Minibinder design against a Klebsiella AraC family transcriptional regulator

The starting design was a 67-residue minibinder that sat edge to edge with a strand of the target, an AraC family transcriptional regulator from Klebsiella, and rested two helices on the neighboring surface. All structures and outcomes here are unverified predictions from a structural model, not measurements.

Target sequence: MEQHAGDFSVTVRDVRQLTQTESDLLTLLWVLEGSVNLAVAEGASQPLAADGLAIVNRNRRWSLRSAGANAVMILTLSASWLARLDNAFFAVDYQITPRTRDADDGLRRLMRQLLVSGLVNHPGHYRLEANRWLSEIALLLATRFSQPIASTPRRDTEKMEPENSQRGGADRG

Starting design: DEIEEFIIRINNFDRTTIEISRRILIKILKRFLKHDDTSDDEQDDRFKEKFKKIIDRIEKKEKKEKR

Here is the predicted structure of the unmutated complex.
Amino acid sequence: MEQHAGDFSVTVRDVRQLTQTESDLLTLLWVLEGSVNLAVAEGASQPLAADGLAIVNRNRRWSLRSAGANAVMILTLSASWLARLDNAFFAVDYQITPRTRDADDGLRRLMRQLLVSGLVNHPGHYRLEANRWLSEIALLLATRFSQPIASTPRRDTEKMEPENSQRGGADRG
Amino acid sequence: DEIEEFIIRINNFDRTTIEISRRILIKILKRFLKHDDTSDDEQDDRFKEKFKKIIDRIEKKEKKEKR
Repeated sequence: MEQHAGDFSVTVRDVRQLTQTESDLLTLLWVLEGSVNLAVAEGASQPLAADGLAIVNRNRRWSLRSAGANAVMILTLSASWLARLDNAFFAVDYQITPRTRDADDGLRRLMRQLLVSGLVNHPGHYRLEANRWLSEIALLLATRFSQPIASTPRRDTEKMEPENSQRGGADRG
Repeated sequence: DEIEEFIIRINNFDRTTIEISRRILIKILKRFLKHDDTSDDEQDDRFKEKFKKIIDRIEKKEKKEKR
């Protein structure tokens, strides 16, 4: 058994500026209040509005910043733990896209369960509950949020881009 | 009312850290309770109890600090 590094962490914070270096963690971000701007690796800064979700894959630098009050849930998942659950888990990337919209609420629901379970201060089966929710999150990611790593031609349907806001104003016309 | 950051760490295994004001946390928890997106099963009752316990704990800590 090699889950030495811990399985996960949950942080909820008001983010003014947060920069993270590359790490072996899969990171899920959920904007609970306010809004923030997310930049991943050398990509453009993209807004995450209230309730916005994002996934940052392993080994990417990323940053959040905001000018206003906010609250962001930051869930980090250990690569060693996830690979133990499914040794092919990291053969793909994971991403929130317009195509995942019908599953986004399911992911929020599981993340909420994990957060609330961690906040209850009484004896019980917390480790079992956390493992349940983490396993369900991992399964949902694998079945609904996976992105095949295509070597070249997949350029216009990935990651949340400004097109999402253009899409919101579809037709502009 | 004063807005203060505080950290809630439940235990070593869950590594849950809260670094937002108490007021914002209560707002978030009350929104979770009202949104009712799990109202169609027994999960809803467990949610409500967990939320109430958390709010009660926050209120007890607030009372100790105001003294």

The binder's second strand, R15 to I20, ran beside the target's S9 to D14, joined by backbone hydrogen bonds. Its first helix reached target W30, L32 and E33, and its second lay against the target helix carrying Q113, V116, L119 and V120.

Round 1 combined I to F at position 18 with Q to Y at position 43. The binder's strand residue I18 had rested on target V12 and L119, while Q43, in a loop, grazed target W133. The pair likely disfavored complex formation. No reliable pose emerged. An aromatic ring may have crowded position 18, but the two replacements could not be separated.

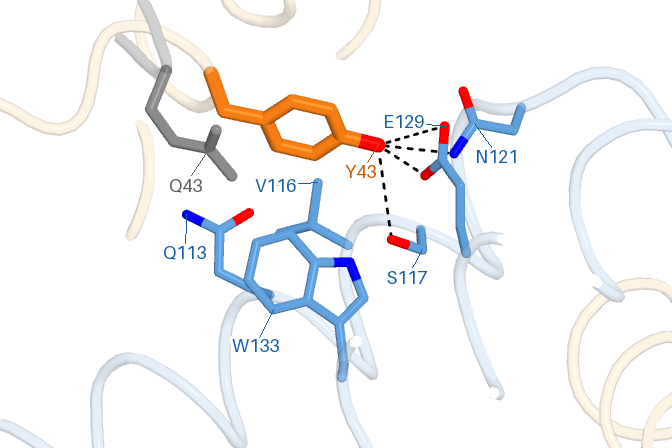
Q to Y at position 43 near target Q113, N121 and W133, with the old side chain gray, the new one orange and target residues blue. Throughout, dashed lines are the polar contacts of just the one model drawn; the description keeps to bonds found in a majority of the models.

Round 2 tried T to P at position 17, where the binder's backbone hydrogen-bonded to target V10 and V12. Placed in the working design, proline shifted predicted binding unfavorably. The complex could not be placed with confidence. Proline has no amide hydrogen to donate, which probably disturbed the strand pairing.

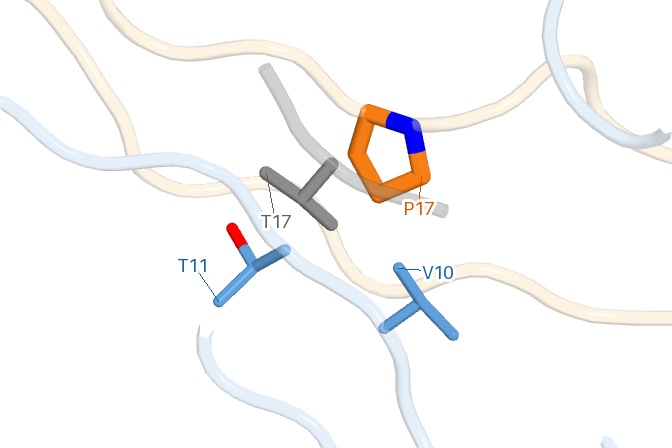
T to P at position 17, with target V10 and T11.

Round 3 made K to T at position 27, in the first helix, where lysine lay against target E33 and formed a salt bridge. The replacement was expected to weaken binding greatly. It gave no trustworthy pose. Threonine is short, uncharged and a poor helix former, though which of these mattered was unclear.

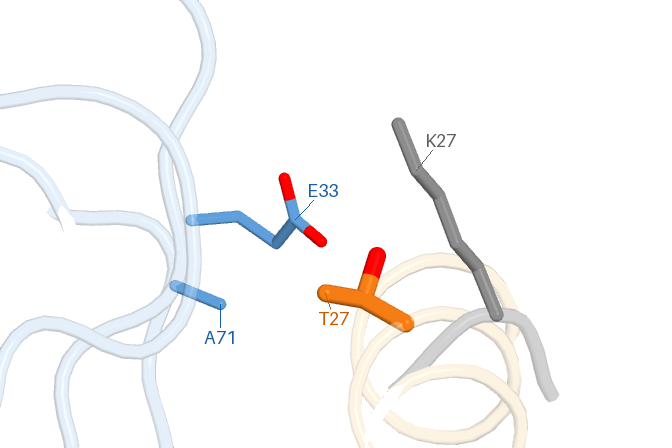
K to T at position 27, with target E33 and A71.

Round 4 paired K to P at position 27 with R to H at position 31. Both original residues formed salt bridges with target E33, and R31 also hydrogen-bonded to the backbone of target L32. The combination appeared highly detrimental to predicted binding, and no dependable pose was found. Proline could have distorted the helix, and both charged partners of E33 were removed at once.

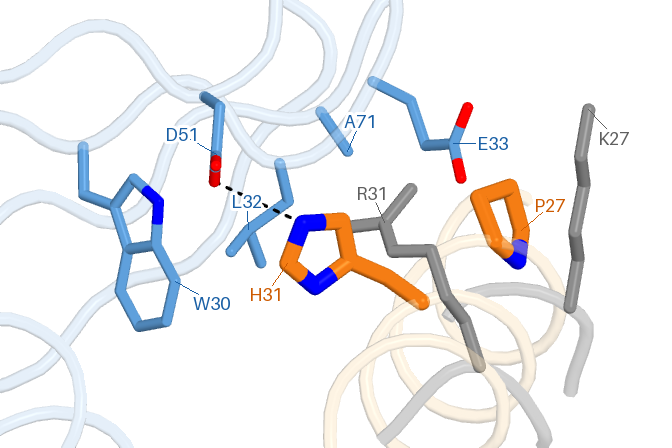
K to P at position 27 and R to H at position 31, with target W30, L32, E33 and D51.

Round 5 tested F to W at position 47, a second-helix residue that touched target Q113. Benchmarked against the working design, the variant ranked about equally for predicted binding and was not kept. Tryptophan met target V116 in a shifted pose. Binder R31 traded target E33 for target D51, binder D36 gained a salt bridge to target R112, and binder I54 left target L119. These changes may have offset each other.

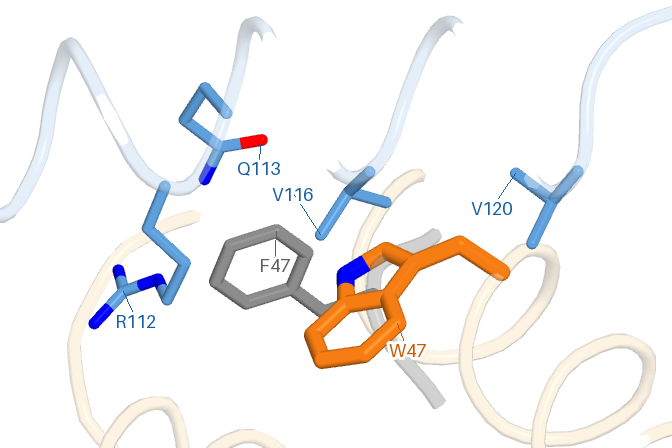
F to W at position 47, with target R112, Q113, V116 and V120.

Round 6 made K to R at position 27, the lysine paired with target E33. The model said this severely weakened the interface. No credible pose was available to explain why. Arginine preserves the positive charge, so charge alone evidently did not decide the result.

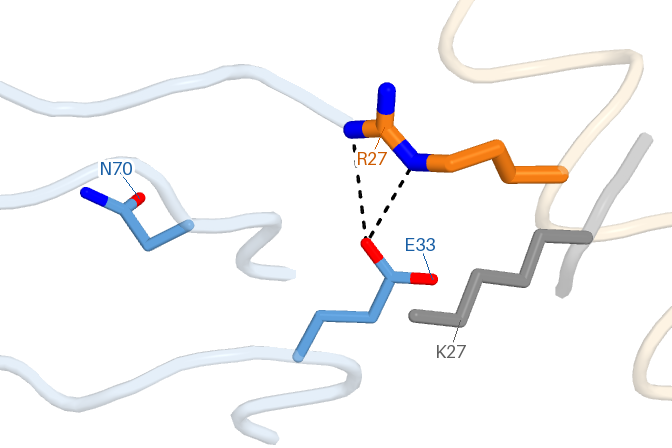
K to R at position 27, with target E33 and N70.

Round 7 combined I to K at position 24 with K to M at position 27. Both first-helix residues had contacted target E33, the lysine through its salt bridge. Together they likely left complex formation unaffected, and neither was kept. M27 only brushed E33, but K24 lay against it, formed a salt bridge with target D14 and hydrogen-bonded to the backbone of target N70. Binder D36 also paired with target R112. The new lysine may have compensated for the old one.

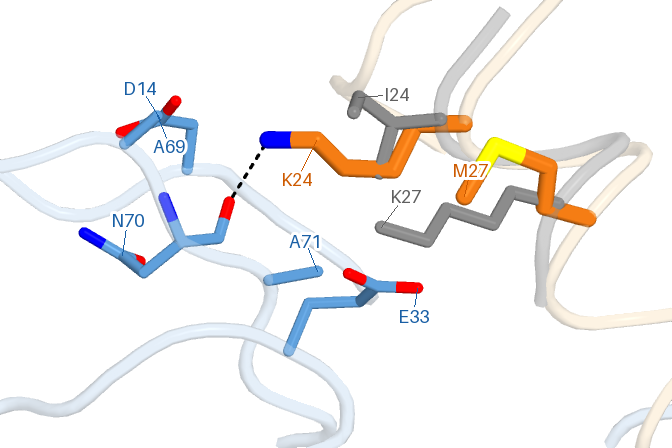
I to K at position 24 and K to M at position 27, with target D14, E33 and N70.

Round 8 tried T to I at position 16, a strand residue whose side chain touched only target V10. In the working design, this produced a large favorable shift in predicted binding, and it was carried forward. I16 retained V10 and reached target L115, G118 and Y126. In the nearby binder loop, I10 moved from target G118 to R127, and F13 gained target A5 and G6. Isoleucine keeps the beta branching that suits a strand while replacing a hydroxyl with hydrocarbon, which probably suited this largely nonpolar hollow.

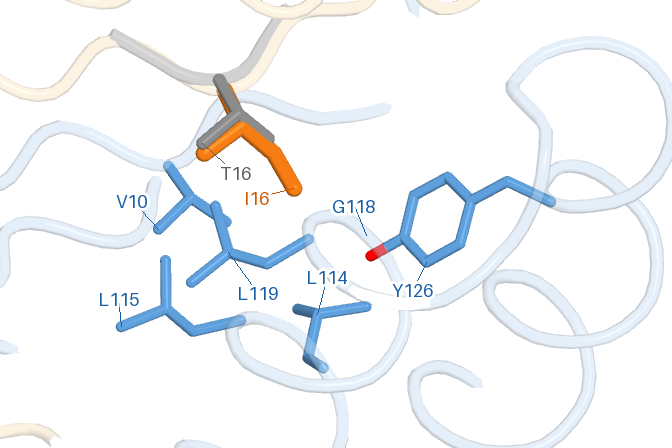
T to I at position 16, with target V10, L115, G118 and Y126.

Round 9 joined F to D at position 13 with E to W at position 19. Binder F13 lay on target A5 and G6, and E19 made backbone hydrogen bonds with target V12 and D14. The pair was expected to weaken binding and was dropped. W19 preserved those bonds and leaned on target R13, whereas D13 merely skimmed target Q3. Losing the loop's aromatic contact was a plausible cause, though it was not tested alone.

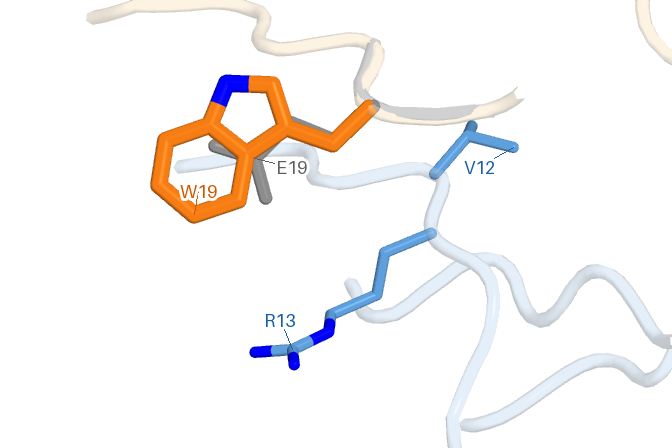
E to W at position 19, with target V12 and R13.

Round 10 made R to Q at position 15 and F to Y at position 47. Binder R15 held target V10 through its backbone, and F47 now lay across target V116, S117 and V120. The pair appeared inconsequential for predicted binding and was not adopted. Q15 kept the backbone bond. Y47 gave up V116 but hydrogen-bonded to target N121 and E129, while binder I16 lost target L115 and binder R31 lost its bridge to target E33. The polar gains perhaps only balanced the losses.

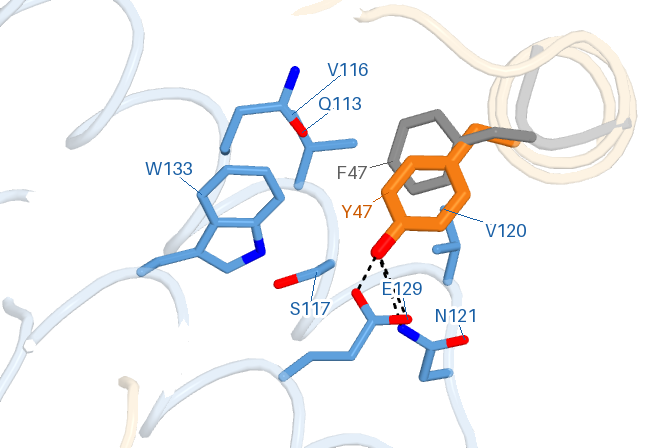
F to Y at position 47, with target V116, S117, V120, N121 and E129.

Round 11 applied T to P at position 17 to the design containing I16, where threonine still paired with target V10 and V12. Against the working design, the variant ranked far lower for predicted binding. Proline kept the V12 pairing and contacted target T11 but lost the V10 pairing. The pose shifted, and the binder's loop let go of target A5, G6 and R127. As in round 2, the missing amide hydrogen was the likely problem.

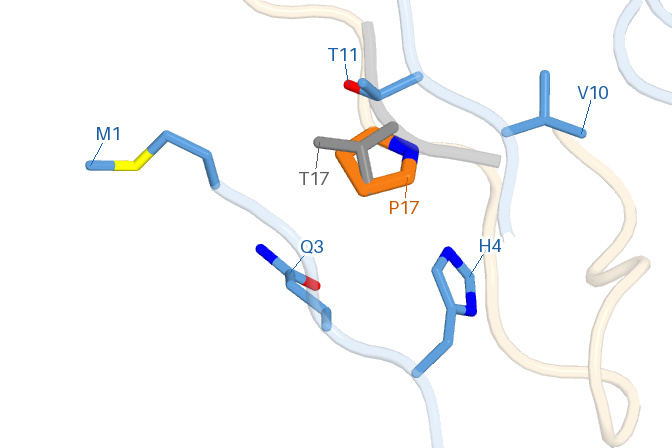
T to P at position 17, with target Q3, H4, V10 and T11.

Round 12 combined E to K at position 19 with K to R at position 27. Binder E19 made backbone bonds to target V12 and D14, and K27 bridged to target E33. The model said the pair strengthened the interface, and both entered the working design. K19 kept only the V12 pairing, R27 kept the salt bridge, and binder I16 slipped off target L115. These contacts did not explain the gain. Arginine had fared very poorly in round 6, so its effect seemed to depend on the surrounding sequence, which now included I16 and K19.

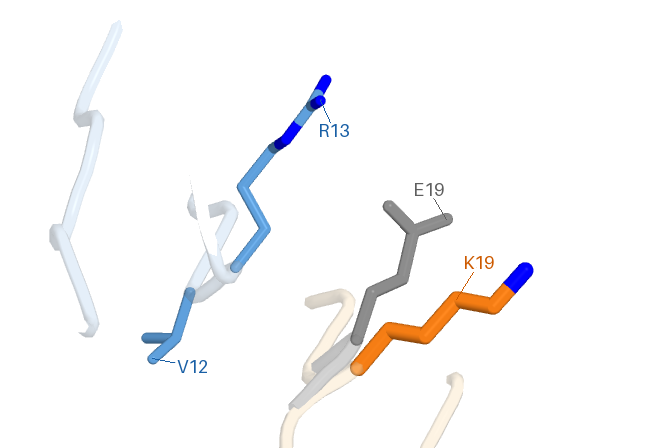
E to K at position 19, with target V12 and R13.

Round 13 tried F to M at position 32 and F to W at position 51. In the binder's first helix, F32 nestled among target W30, L32, R112 and V116; in the second, F51 covered target V116 and V120. The pair likely disfavored complex formation strongly and was discarded. M32 retained only R112 and W51 only V116, while binder F13 lost target A5 and binder I18 lost target L119. A flexible chain and a larger ring probably fitted this hydrophobic surface less well, though their shares were unknown.

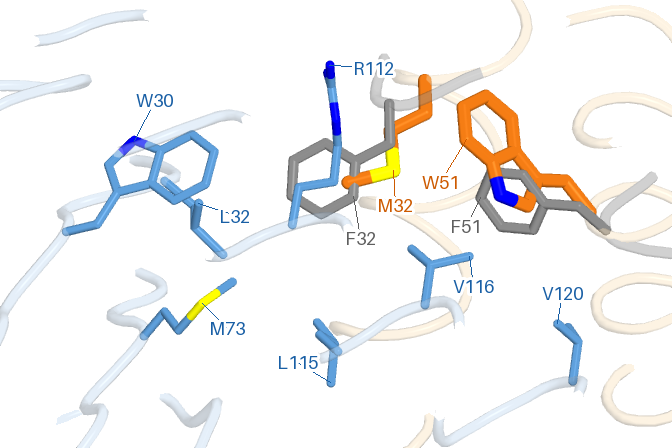
F to M at position 32 and F to W at position 51, with target W30, L32, R112, V116 and V120.

Round 14 made I to L at both positions 16 and 18. Binder I16 contacted target V10 and Y126, and I18 contacted target V12, L115 and L119. Placed in the working design, the leucines shifted predicted binding very unfavorably. L16 left Y126 for L115, G118 and L119, and L18 kept only V12. Further along the binder strand, I20 lost target V12 and R13, and K19 came close to the like-charged R13. Leucine matches isoleucine in size but branches farther from the backbone, so shape probably mattered at one or both positions.

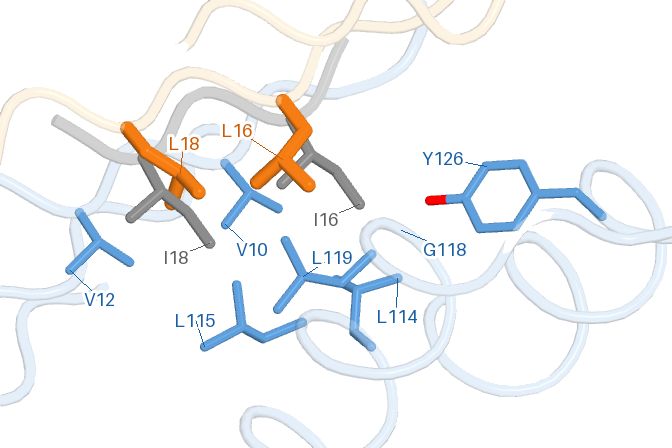
I to L at positions 16 and 18, with target V10, V12, L115, L119 and Y126.

Round 15 paired R to H at position 15 with R to S at position 31. The binder's arginines hydrogen-bonded to the backbones of target V10 and L32, respectively. The replacements were expected to leave binding about as it was, and were not kept. H15 preserved the backbone pairing, S31 made no lasting contact, and binder D36 lost its salt bridge to target R112. Neither arginine side chain seemed essential here.

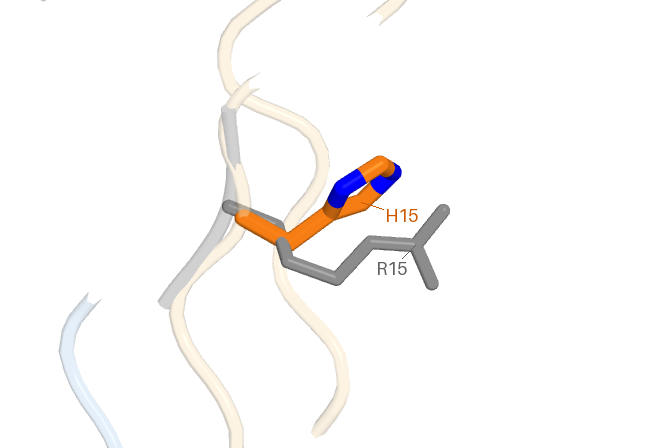
R to H at position 15, with no target residue near enough to be drawn.

Round 16 tested D to L at position 36, in the first helix, where aspartate formed a salt bridge with target R112 and a hydrogen bond with target Q113. The replacement appeared beneficial to predicted binding and was carried forward. L36 made only glancing contact with Q113 and target V116, and binder Q43 picked up a hydrogen bond to Q113. The contacts explained little, but leucine may have stabilized the helix or avoided the cost of stripping water from a charge.

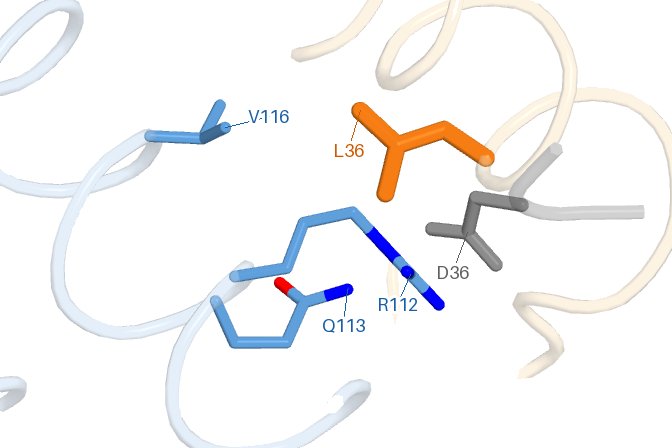
D to L at position 36, with target R112, Q113 and V116.

Round 17 made Q to R at position 43, the loop residue hydrogen-bonded to target Q113. Benchmarked against the working design, the variant ranked about equally for predicted binding and was not adopted. R43 formed no persistent contact, suggesting that the hydrogen bond contributed little.

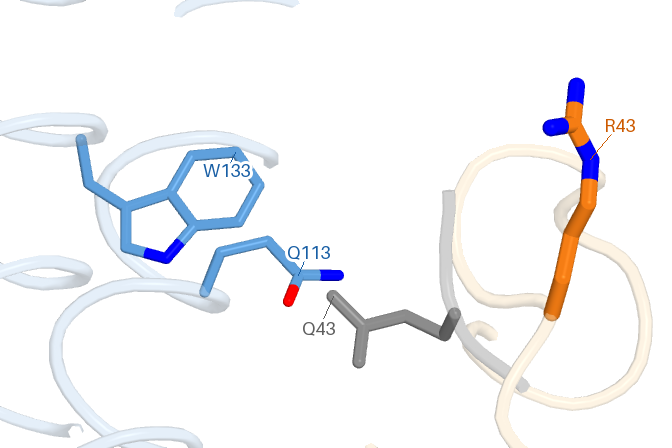
Q to R at position 43, with target Q113 and W133.

The best design overall was the one from round 16, carrying T to I at position 16, E to K at position 19, K to R at position 27 and D to L at position 36. Its predicted binding was far better than that of the start, and its interface was modelled with confidence.

Final design: DEIEEFIIRINNFDRITIKISRRILIRILKRFLKHLDTSDDEQDDRFKEKFKKIIDRIEKKEKKEKR

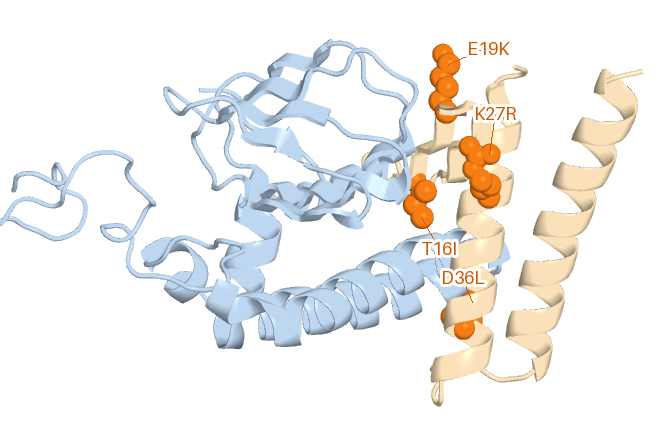
The whole final complex, with the target pale blue, the binder pale orange and side chains that differ from the start as orange spheres.

The predictions favored a binder strand with intact backbone pairing to target V10 and V12, with no proline at position 17. They favored isoleucine at position 16, facing target V10 and Y126, the clearest single gain, and supported keeping it at position 18, facing target V12, L115 and L119. Leucine at both was strongly disfavored. Phenylalanine was best retained at binder positions 32 and 51, against the target's W30, L32, V116 and V120, and perhaps at position 13, although this evidence came from paired replacements.

Near target E33, the predictions favored a long positive side chain at position 27, with arginine helping only in company, and tolerated methionine there alongside lysine at position 24. Variants with threonine or proline at position 27 fared very poorly. Leucine was preferred to aspartate at position 36, while positions 15, 31, 43 and 47 showed some latitude. Overall, the predictions favored well-fitted nonpolar side chains around an unbroken strand pairing more than added salt bridges or side-chain hydrogen bonds.